Client: The target is a cupin 2 conserved barrel domain-containing protein from the Terrabacteria group: MIAEQFFMSAATQKVIEPVIKDENLHYMHMVLPQGEGLPVHRTNATVYMTVVSGILTLQLADETPIRVETKTVLKIPFDVKMDARNEGSEILELFVVKAPAPKA

The starting binder is a nanobody: EVQLVESGGGLVQTGDSLRLSCAASGSIDGFDAMAWFRQAPGKQRELVARVFTGNRTQYADFAKVRFTISRDTAKQTVYLQMSSLRPEDTAVYYCAVESYIEDYWGQGTQVTVSS

A model of the two together, with the target as the first chain:
């Protein structure tokens, strides 16, 4: 079959999972229950972050945190401090793409 | 720092089985998955299989029937059981420990399948 299929977790507990990792991009799926988040870090690629469901609280660099609702895609530059977390009451689900793929 | 040591590669014949092992030194707490990738000469590195901390697995299409990934959490070790090997499985097989922030890679172990 020409298309290669990749399946994502249907879990409701915290999940941070690669879906596709190739030379072109890293495609991640994340499920973040209330109070959960990513470790604070600096981006190692341009990041395209989609809020699938829930509300994302996002702080970039020293900016005031913003709340980001479903059906929003954020483009975040390389080498930016990021604090991404779920301060809402519903489960936060994200698709996160790094492209071009960060170097190995 | 995590270091990964692969073992179990070698020269086998078409139809043979082979089991690869990869042990992580240093803590892998906070990582999301352990995985096997492979790279044949002149080709791009490609996923073979991945096992997440909750023991959910993911396989490339070519591996779904013939290969099985498993792990021993206490030993921080991941295994790849390969059966019904074919010449196109000839590659360097790399172990990885993966997270959103960074990945660690082993040096690779050669698997050669003769026709």
């Amino acid at each position: 079959m020409i298309a290669e299929q990749f399946f994502m977790s249907a879990a409701t507990q915290k999940v941070i999972e690669p879906v596709i990792k190739d030379e072109n991009l890293h495609y991640m799926h994340m499920v973040l229950p209330q109070g959960e988040g990513l470790p604070v870090h600096r981006t190692n690629a341009t990041v395209y972050m989609t809020v699938v469901s829930g509300i994302l609280t996002l702080q970039l660099a020293d900016e005031t945190p913003i709340r980001v609702e479903t059906k929003t895609v954020l483009k975040i530059p390389f080498d930016v401090k990021m604090d991404a977390r779920n301060e809402g009451s519903e489960i936060l689900e994200l698709f996160v793409v790094k492209a071009p793929a960060p170097k190995a | 720092e995590v270091q990964l040591v692969e073992s179990g590669g070698g020269l086998v014949q078409t139809g043979d089985s082979l089991r690869l092992s990869c042990a992580a030194s240093g803590s892998i707490d906070g990582f999301d998955a352990m995985a096997w990738f492979r790279q044949a000469p002149g080709k791009q590195r490609e996923l073979v299989a991945r096992v997440f901390t909750g023991n959910r697995t993911q396989y490339a299409d070519f591996a779904k029937v013939r290969f099985t990934i498993s792990r021993d959490t206490a030993k921080q070790t991941v295994y790849l059981q390969m059966s019904s090997l074919r010449p196109e499985d000839t590659a360097v097989y790399y172990c990885a420990v993966e997270s959103y922030i960074e990945d660690y890679w082993g040096q690779g172990t050669q698997v050669t399948v003769s026709s």

Where does it sit?

Consultant: Against target strands carrying Ile16 to Lys21, Met28, Met30, His41, Val96 and Lys98, and nearby loops. Both chains are numbered sequentially, without an antibody scheme. All structures and binding effects here are computed, not measured.

Client: The first trial is R50Q+Y100W. The binder's Arg50, in CDR2, rests on target Pro18. Its Tyr100, in CDR3, nestles among target Met28, Met30, Leu38, His41, Val96 and Lys98, with a backbone hydrogen bond to that lysine.

Consultant: The pair is predicted to diminish binding. No reliable pose emerges, and neither replacement can be blamed individually.

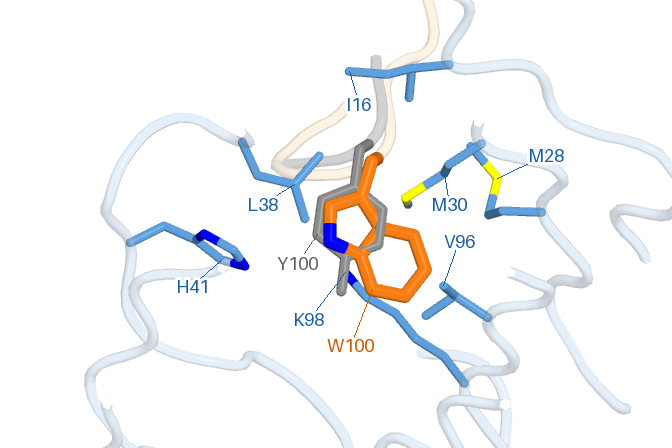
Y100W, with the old side chain gray, the new one orange, and target residues including Met28 and His41 blue. Here and below, any dashes link polar atoms that lie close in one sampled model; the text goes by what most predictions agree on, which may be fewer bonds.

Client: What about Y100R, in that same pocket?

Consultant: It scores far below the incumbent, still the starting design. Its placement is uncertain, but a charged group probably suits those largely nonpolar surroundings poorly.

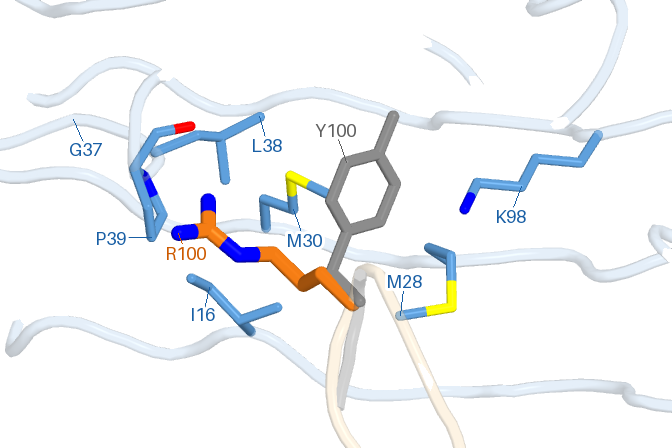
Y100R laid onto the earlier pose, near target Met28, Met30 and Lys98.

Client: E98Y replaces a CDR3 glutamate that forms a salt bridge with target Lys21.

Consultant: The calculation strongly disfavors it and finds no dependable pose. Bulky, neutral tyrosine cannot pair charges with the lysine, which may explain the loss.

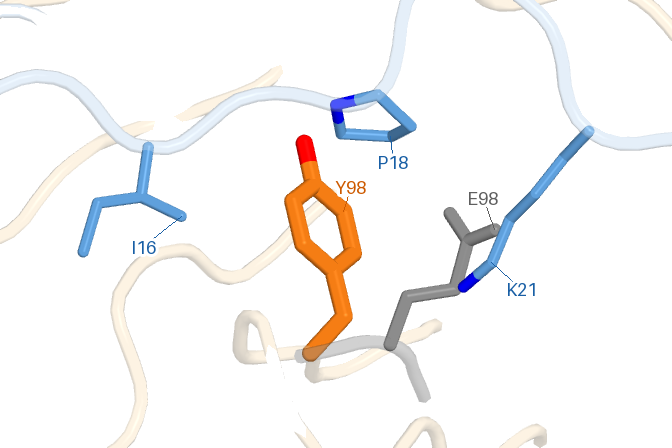
E98Y beside target Ile16, Pro18 and Lys21.

Client: And F52A? That CDR2 ring lies against target Glu17 and Pro18.

Consultant: It is predicted to be neutral, and the incumbent stays. Alanine makes no lasting contact, so the ring's packing seems to contribute little.

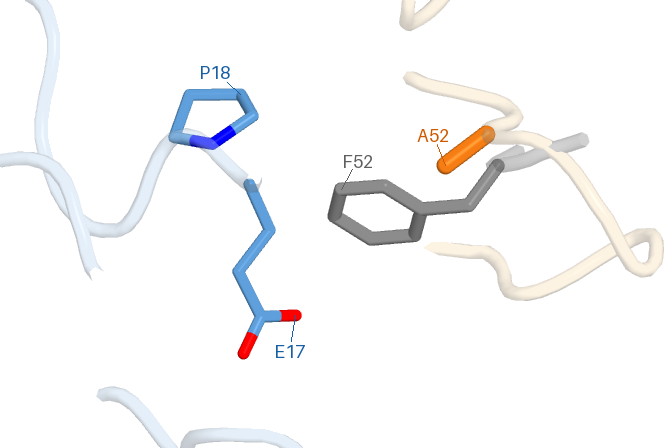
F52A beside target Glu17 and Pro18.

Client: D32K reverses a charge in CDR1, where the aspartate touches target Ile16.

Consultant: Binding is predicted to diminish sharply. Without a trustworthy pose, either lysine's length or its charge could be responsible.

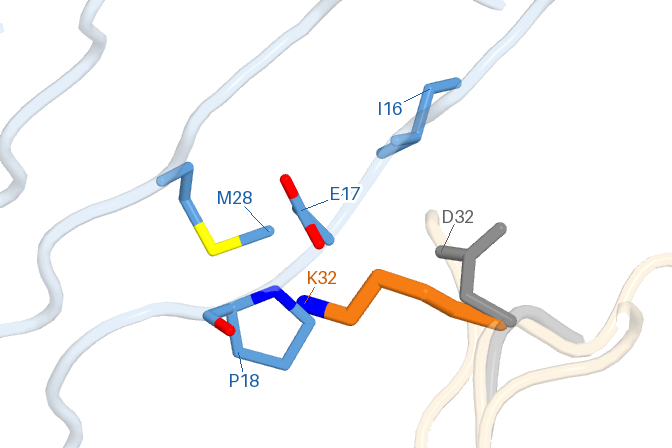
D32K laid onto the earlier pose, near target Ile16, Pro18 and Met28.

Client: Y100V puts a small hydrophobe where the ring meets the target's methionines.

Consultant: It scores below the incumbent, with no settled pose. Valine is presumably too short to fill the tyrosine's space.

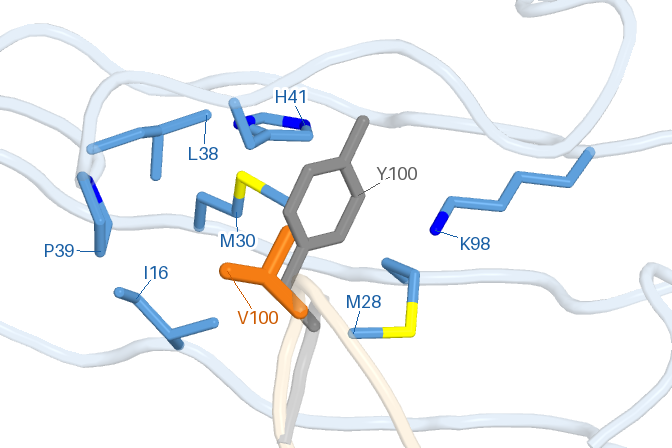
Y100V among target Met28, Met30 and His41.

Client: A33S changes a CDR1 alanine that has no regular contact with the target.

Consultant: This is predicted to be beneficial and becomes the incumbent. Serine has no steady partner either, although binder Gln58 gains a hydrogen bond to the backbone of target Pro18. The effect may be indirect.

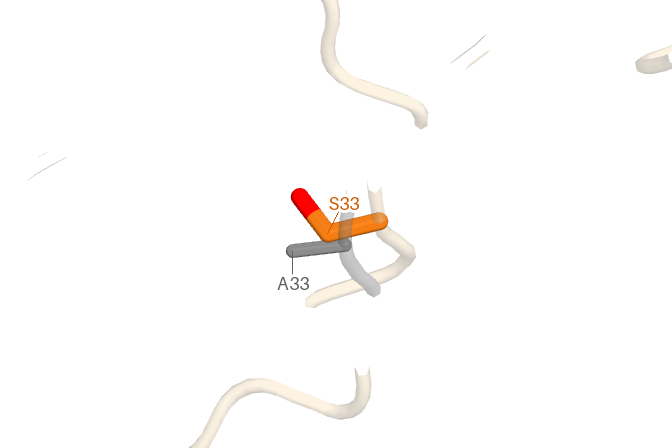
A33S, with no target residue close enough to draw.

Client: Next is D32F+I101S. Binder Asp32 touches target Ile16, while CDR3's Ile101 contacts target Pro39 and His41 and bonds through its backbone to Asn44.

Consultant: The calculation disfavors the pair. Phenylalanine adds contacts with target Pro18 and Met28, serine loses Pro39, and binder Gln58 loses its new bond. The extra packing apparently fails to compensate, though the replacements cannot be separated.

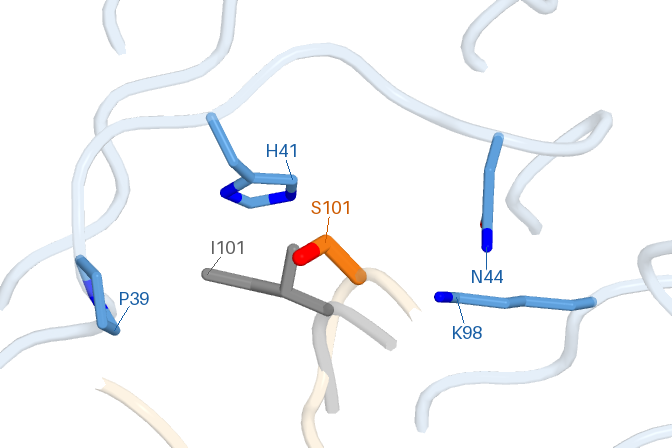
I101S near target Pro39, His41 and Asn44.

Client: F52W enlarges the ring lying on target Glu17 and Pro18.

Consultant: It is predicted to be deleterious. Tryptophan keeps only Pro18, and the binder shifts: its Arg50 moves to target Lys21, and its Arg56 loses a salt bridge with target Glu17. Since alanine is tolerated, excess bulk is the likely problem.

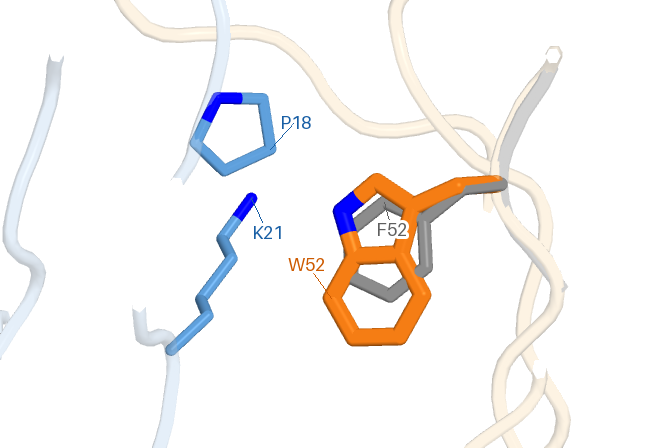
F52W near target Pro18 and Lys21, with the old binder laid onto the new pose.

Client: Y100R+D103S changes both the pocket tyrosine and a CDR3 aspartate salt-bridged to target Lys21.

Consultant: Together they score far below the incumbent, with no credible pose. Y100R alone already carries a large penalty, so this says little about binder Asp103.

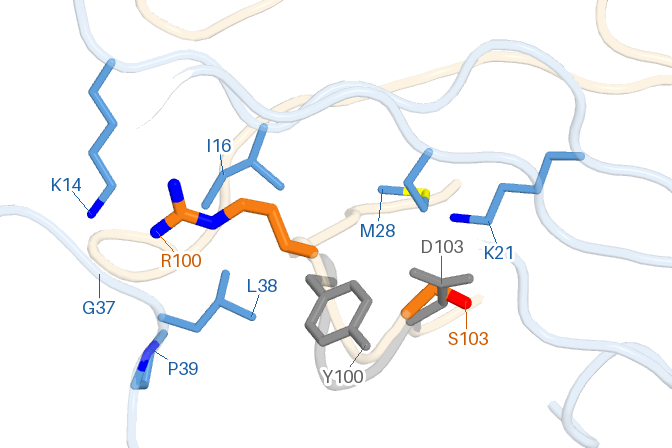
Y100R+D103S laid onto the earlier pose, near target Lys21, Met28 and Leu38.

Client: What of T57P+S99G, in CDR2 and CDR3? Neither original residue consistently touches the target.

Consultant: The pair is predicted to boost binding and joins A33S in the incumbent. The proline makes no stable contact, and the glycine only grazes target Lys21. The binder shifts, its Asp32 gaining target Pro18 and a salt bridge with Lys21, and its Phe37 reaching target Ala104. Some packing by binder Gln44, Arg50 and Phe52 is lost. Proline restricts a backbone and glycine frees it, so altered loop shape is plausible, but neither earns separate credit.

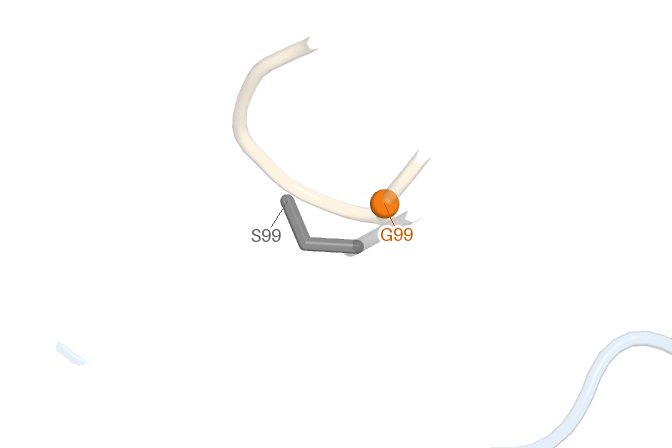
S99G, with no target residue near enough to show.

Client: D32E lengthens the aspartate now touching target Pro18 and Lys21.

Consultant: It is strongly disfavored by the calculation. Glutamate lies along target Ile16, Glu17, Pro18 and Met28, without the salt bridge. Charge alone seems insufficient; lysine and phenylalanine are also larger than aspartate, suggesting a short side chain fits best.

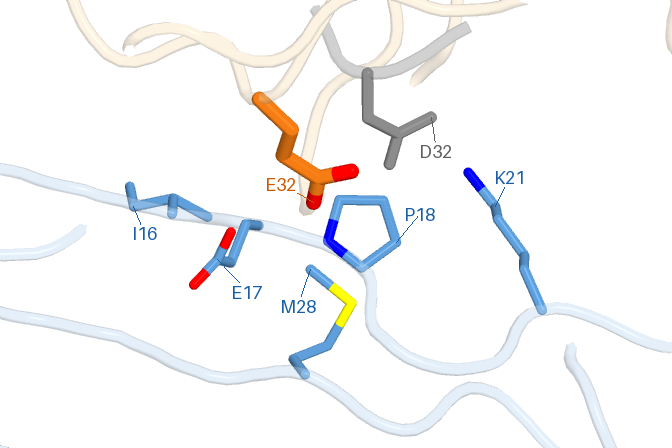
D32E near target Ile16, Pro18 and Lys21.

Client: And I101M, where isoleucine leans on target Pro39 and His41?

Consultant: That scores below the incumbent. Methionine touches the same residues, so the contacts do not explain the drop.

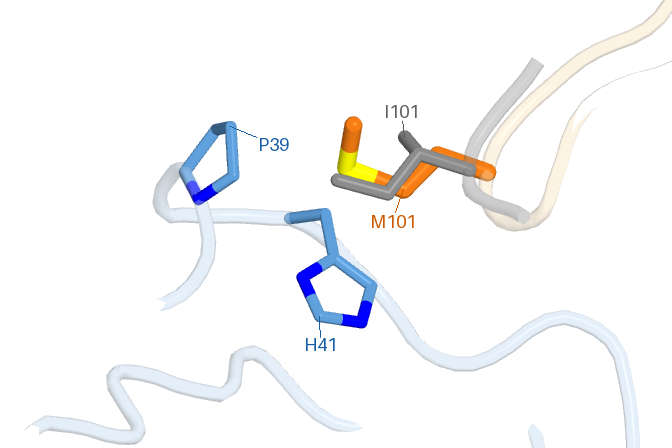
I101M beside target Pro39 and His41.

Client: Y100V returns on this incumbent, whose tyrosine contacts target Met28, Met30, Val96 and Lys98.

Consultant: Here it is predicted to be highly deleterious. Valine keeps the backbone bond to target Lys98 and touches Ile16 and Met28, but misses Met30 and Val96. The ring's reach therefore appears to matter.

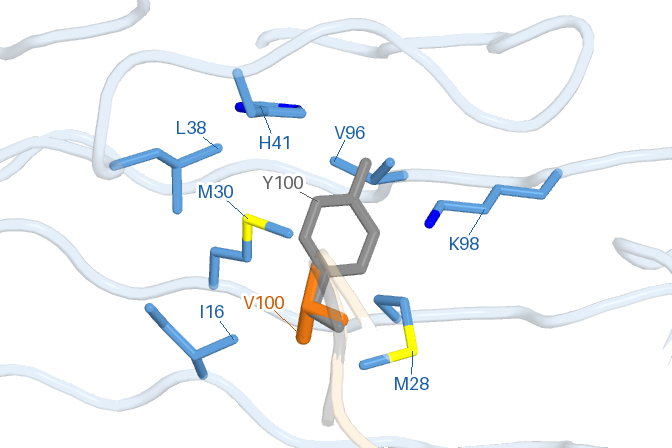
Y100V with target Ile16, Met28, Met30 and Val96.

Client: F52W+Y100D alters that tyrosine along with the phenylalanine, which now rests on target Pro18 and Lys21.

Consultant: This is predicted to diminish binding greatly, and no clear pose results. Burying a carboxylate among methionines is probably costly, though tryptophan may contribute too.

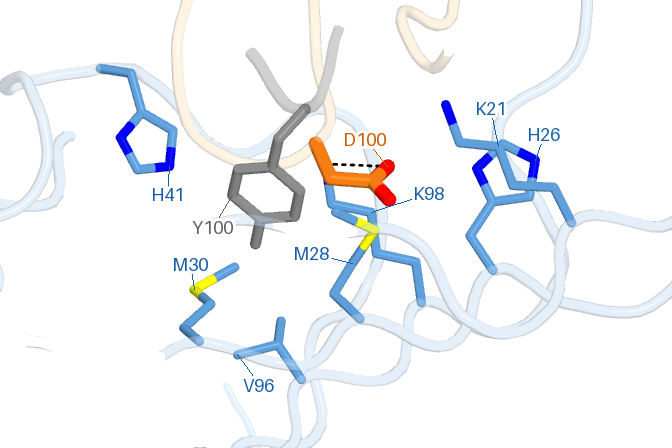
Y100D among target Met28, Met30 and Val96.

Client: Q58L replaces a CDR2 glutamine now hydrogen-bonded to the backbone of target Lys21.

Consultant: The calculation disfavors it. Leucine merely brushes that lysine, and its side chain cannot hydrogen-bond, which likely accounts for the loss.

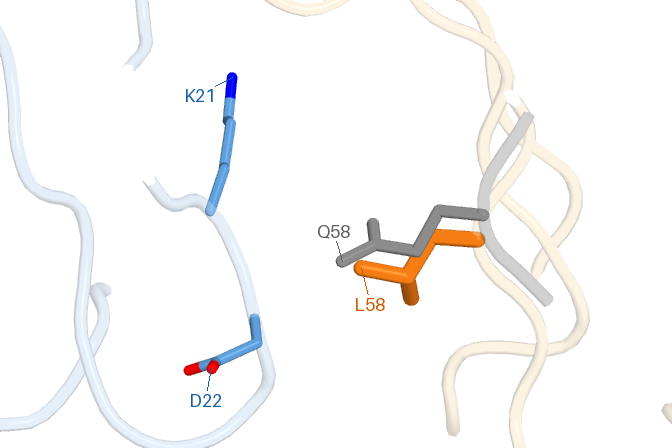
Q58L beside target Lys21 and Asp22.

Client: G54Y puts a large ring on a CDR2 glycine with no persistent target contact.

Consultant: It is favored by the calculation and carried forward. Tyrosine lies against target Ala11, Gln13 and Val15, and its backbone bonds to Ser9. The pose shifts: binder Asp32 leaves target Pro18 and Lys21 for Ile16, bonding to its backbone, binder Ser33 meets target Pro18, and binder Phe37 loses target Ala104. Covering additional surface plausibly supplies the gain.

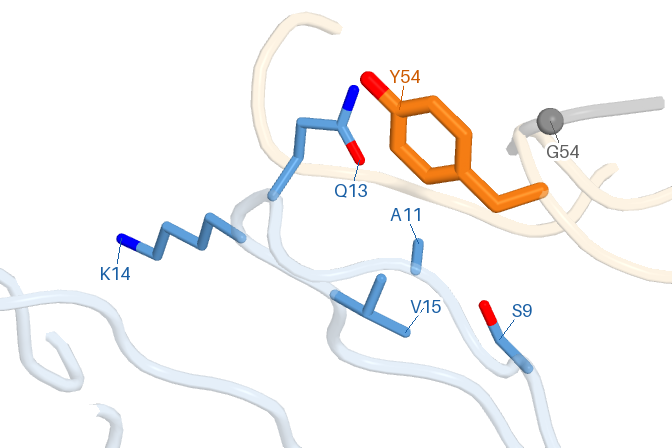
G54Y near target Ser9, Ala11, Gln13 and Val15, with the old binder laid onto the new pose.

Client: What about D103S alone, at the aspartate paired with target Lys21?

Consultant: It scores far below the incumbent. Serine holds no contact, and the binder moves so that its Asp32 and Ser33 engage target Lys21, giving up the hold on Ile16. Those substitutes apparently cannot replace the original salt bridge.

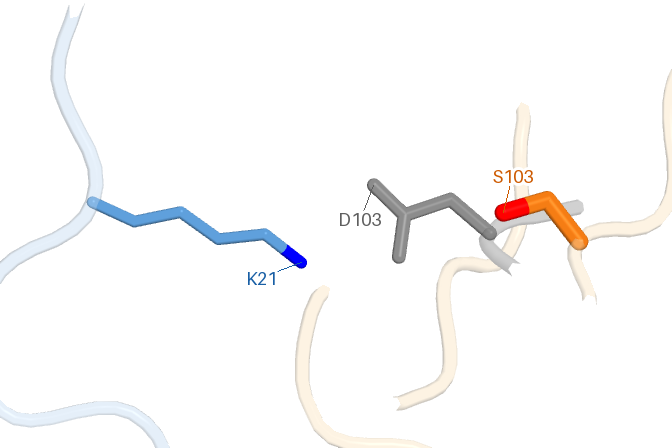
D103S beside target Lys21.

Client: Which design is best overall?

Consultant: The one carrying A33S+G54Y+T57P+S99G, which scores far above the start and has a confidently predicted interface: EVQLVESGGGLVQTGDSLRLSCAASGSIDGFDSMAWFRQAPGKQRELVARVFTYNRPQYADFAKVRFTISRDTAKQTVYLQMSSLRPEDTAVYYCAVEGYIEDYWGQGTQVTVSS

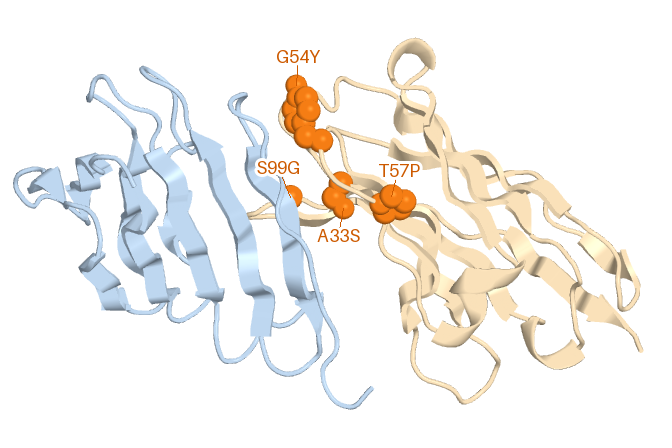
The final complex, target pale blue and binder pale orange, with side chains that differ from the start as orange spheres.

Client: So what does this target want from a binder?

Consultant: The predictions favor tyrosine at binder position 100, filling the pocket around target Met28, Met30 and Val96, and acidic side chains at binder positions 98 and 103, pairing with target Lys21. They also favor the binder's short Asp32, hydrogen-bonding Gln58, Ile101 against target His41, and Tyr54 across target Ala11, Gln13 and Val15. Binder Ser33 and the Pro57 and Gly99 pair seem to help indirectly, while the Phe52 ring looks dispensable in the starting design. On the binder, they argue against small or charged residues at 100, larger ones at 32 or 52, leucine at 58, and losing either CDR3 acid that meets target Lys21.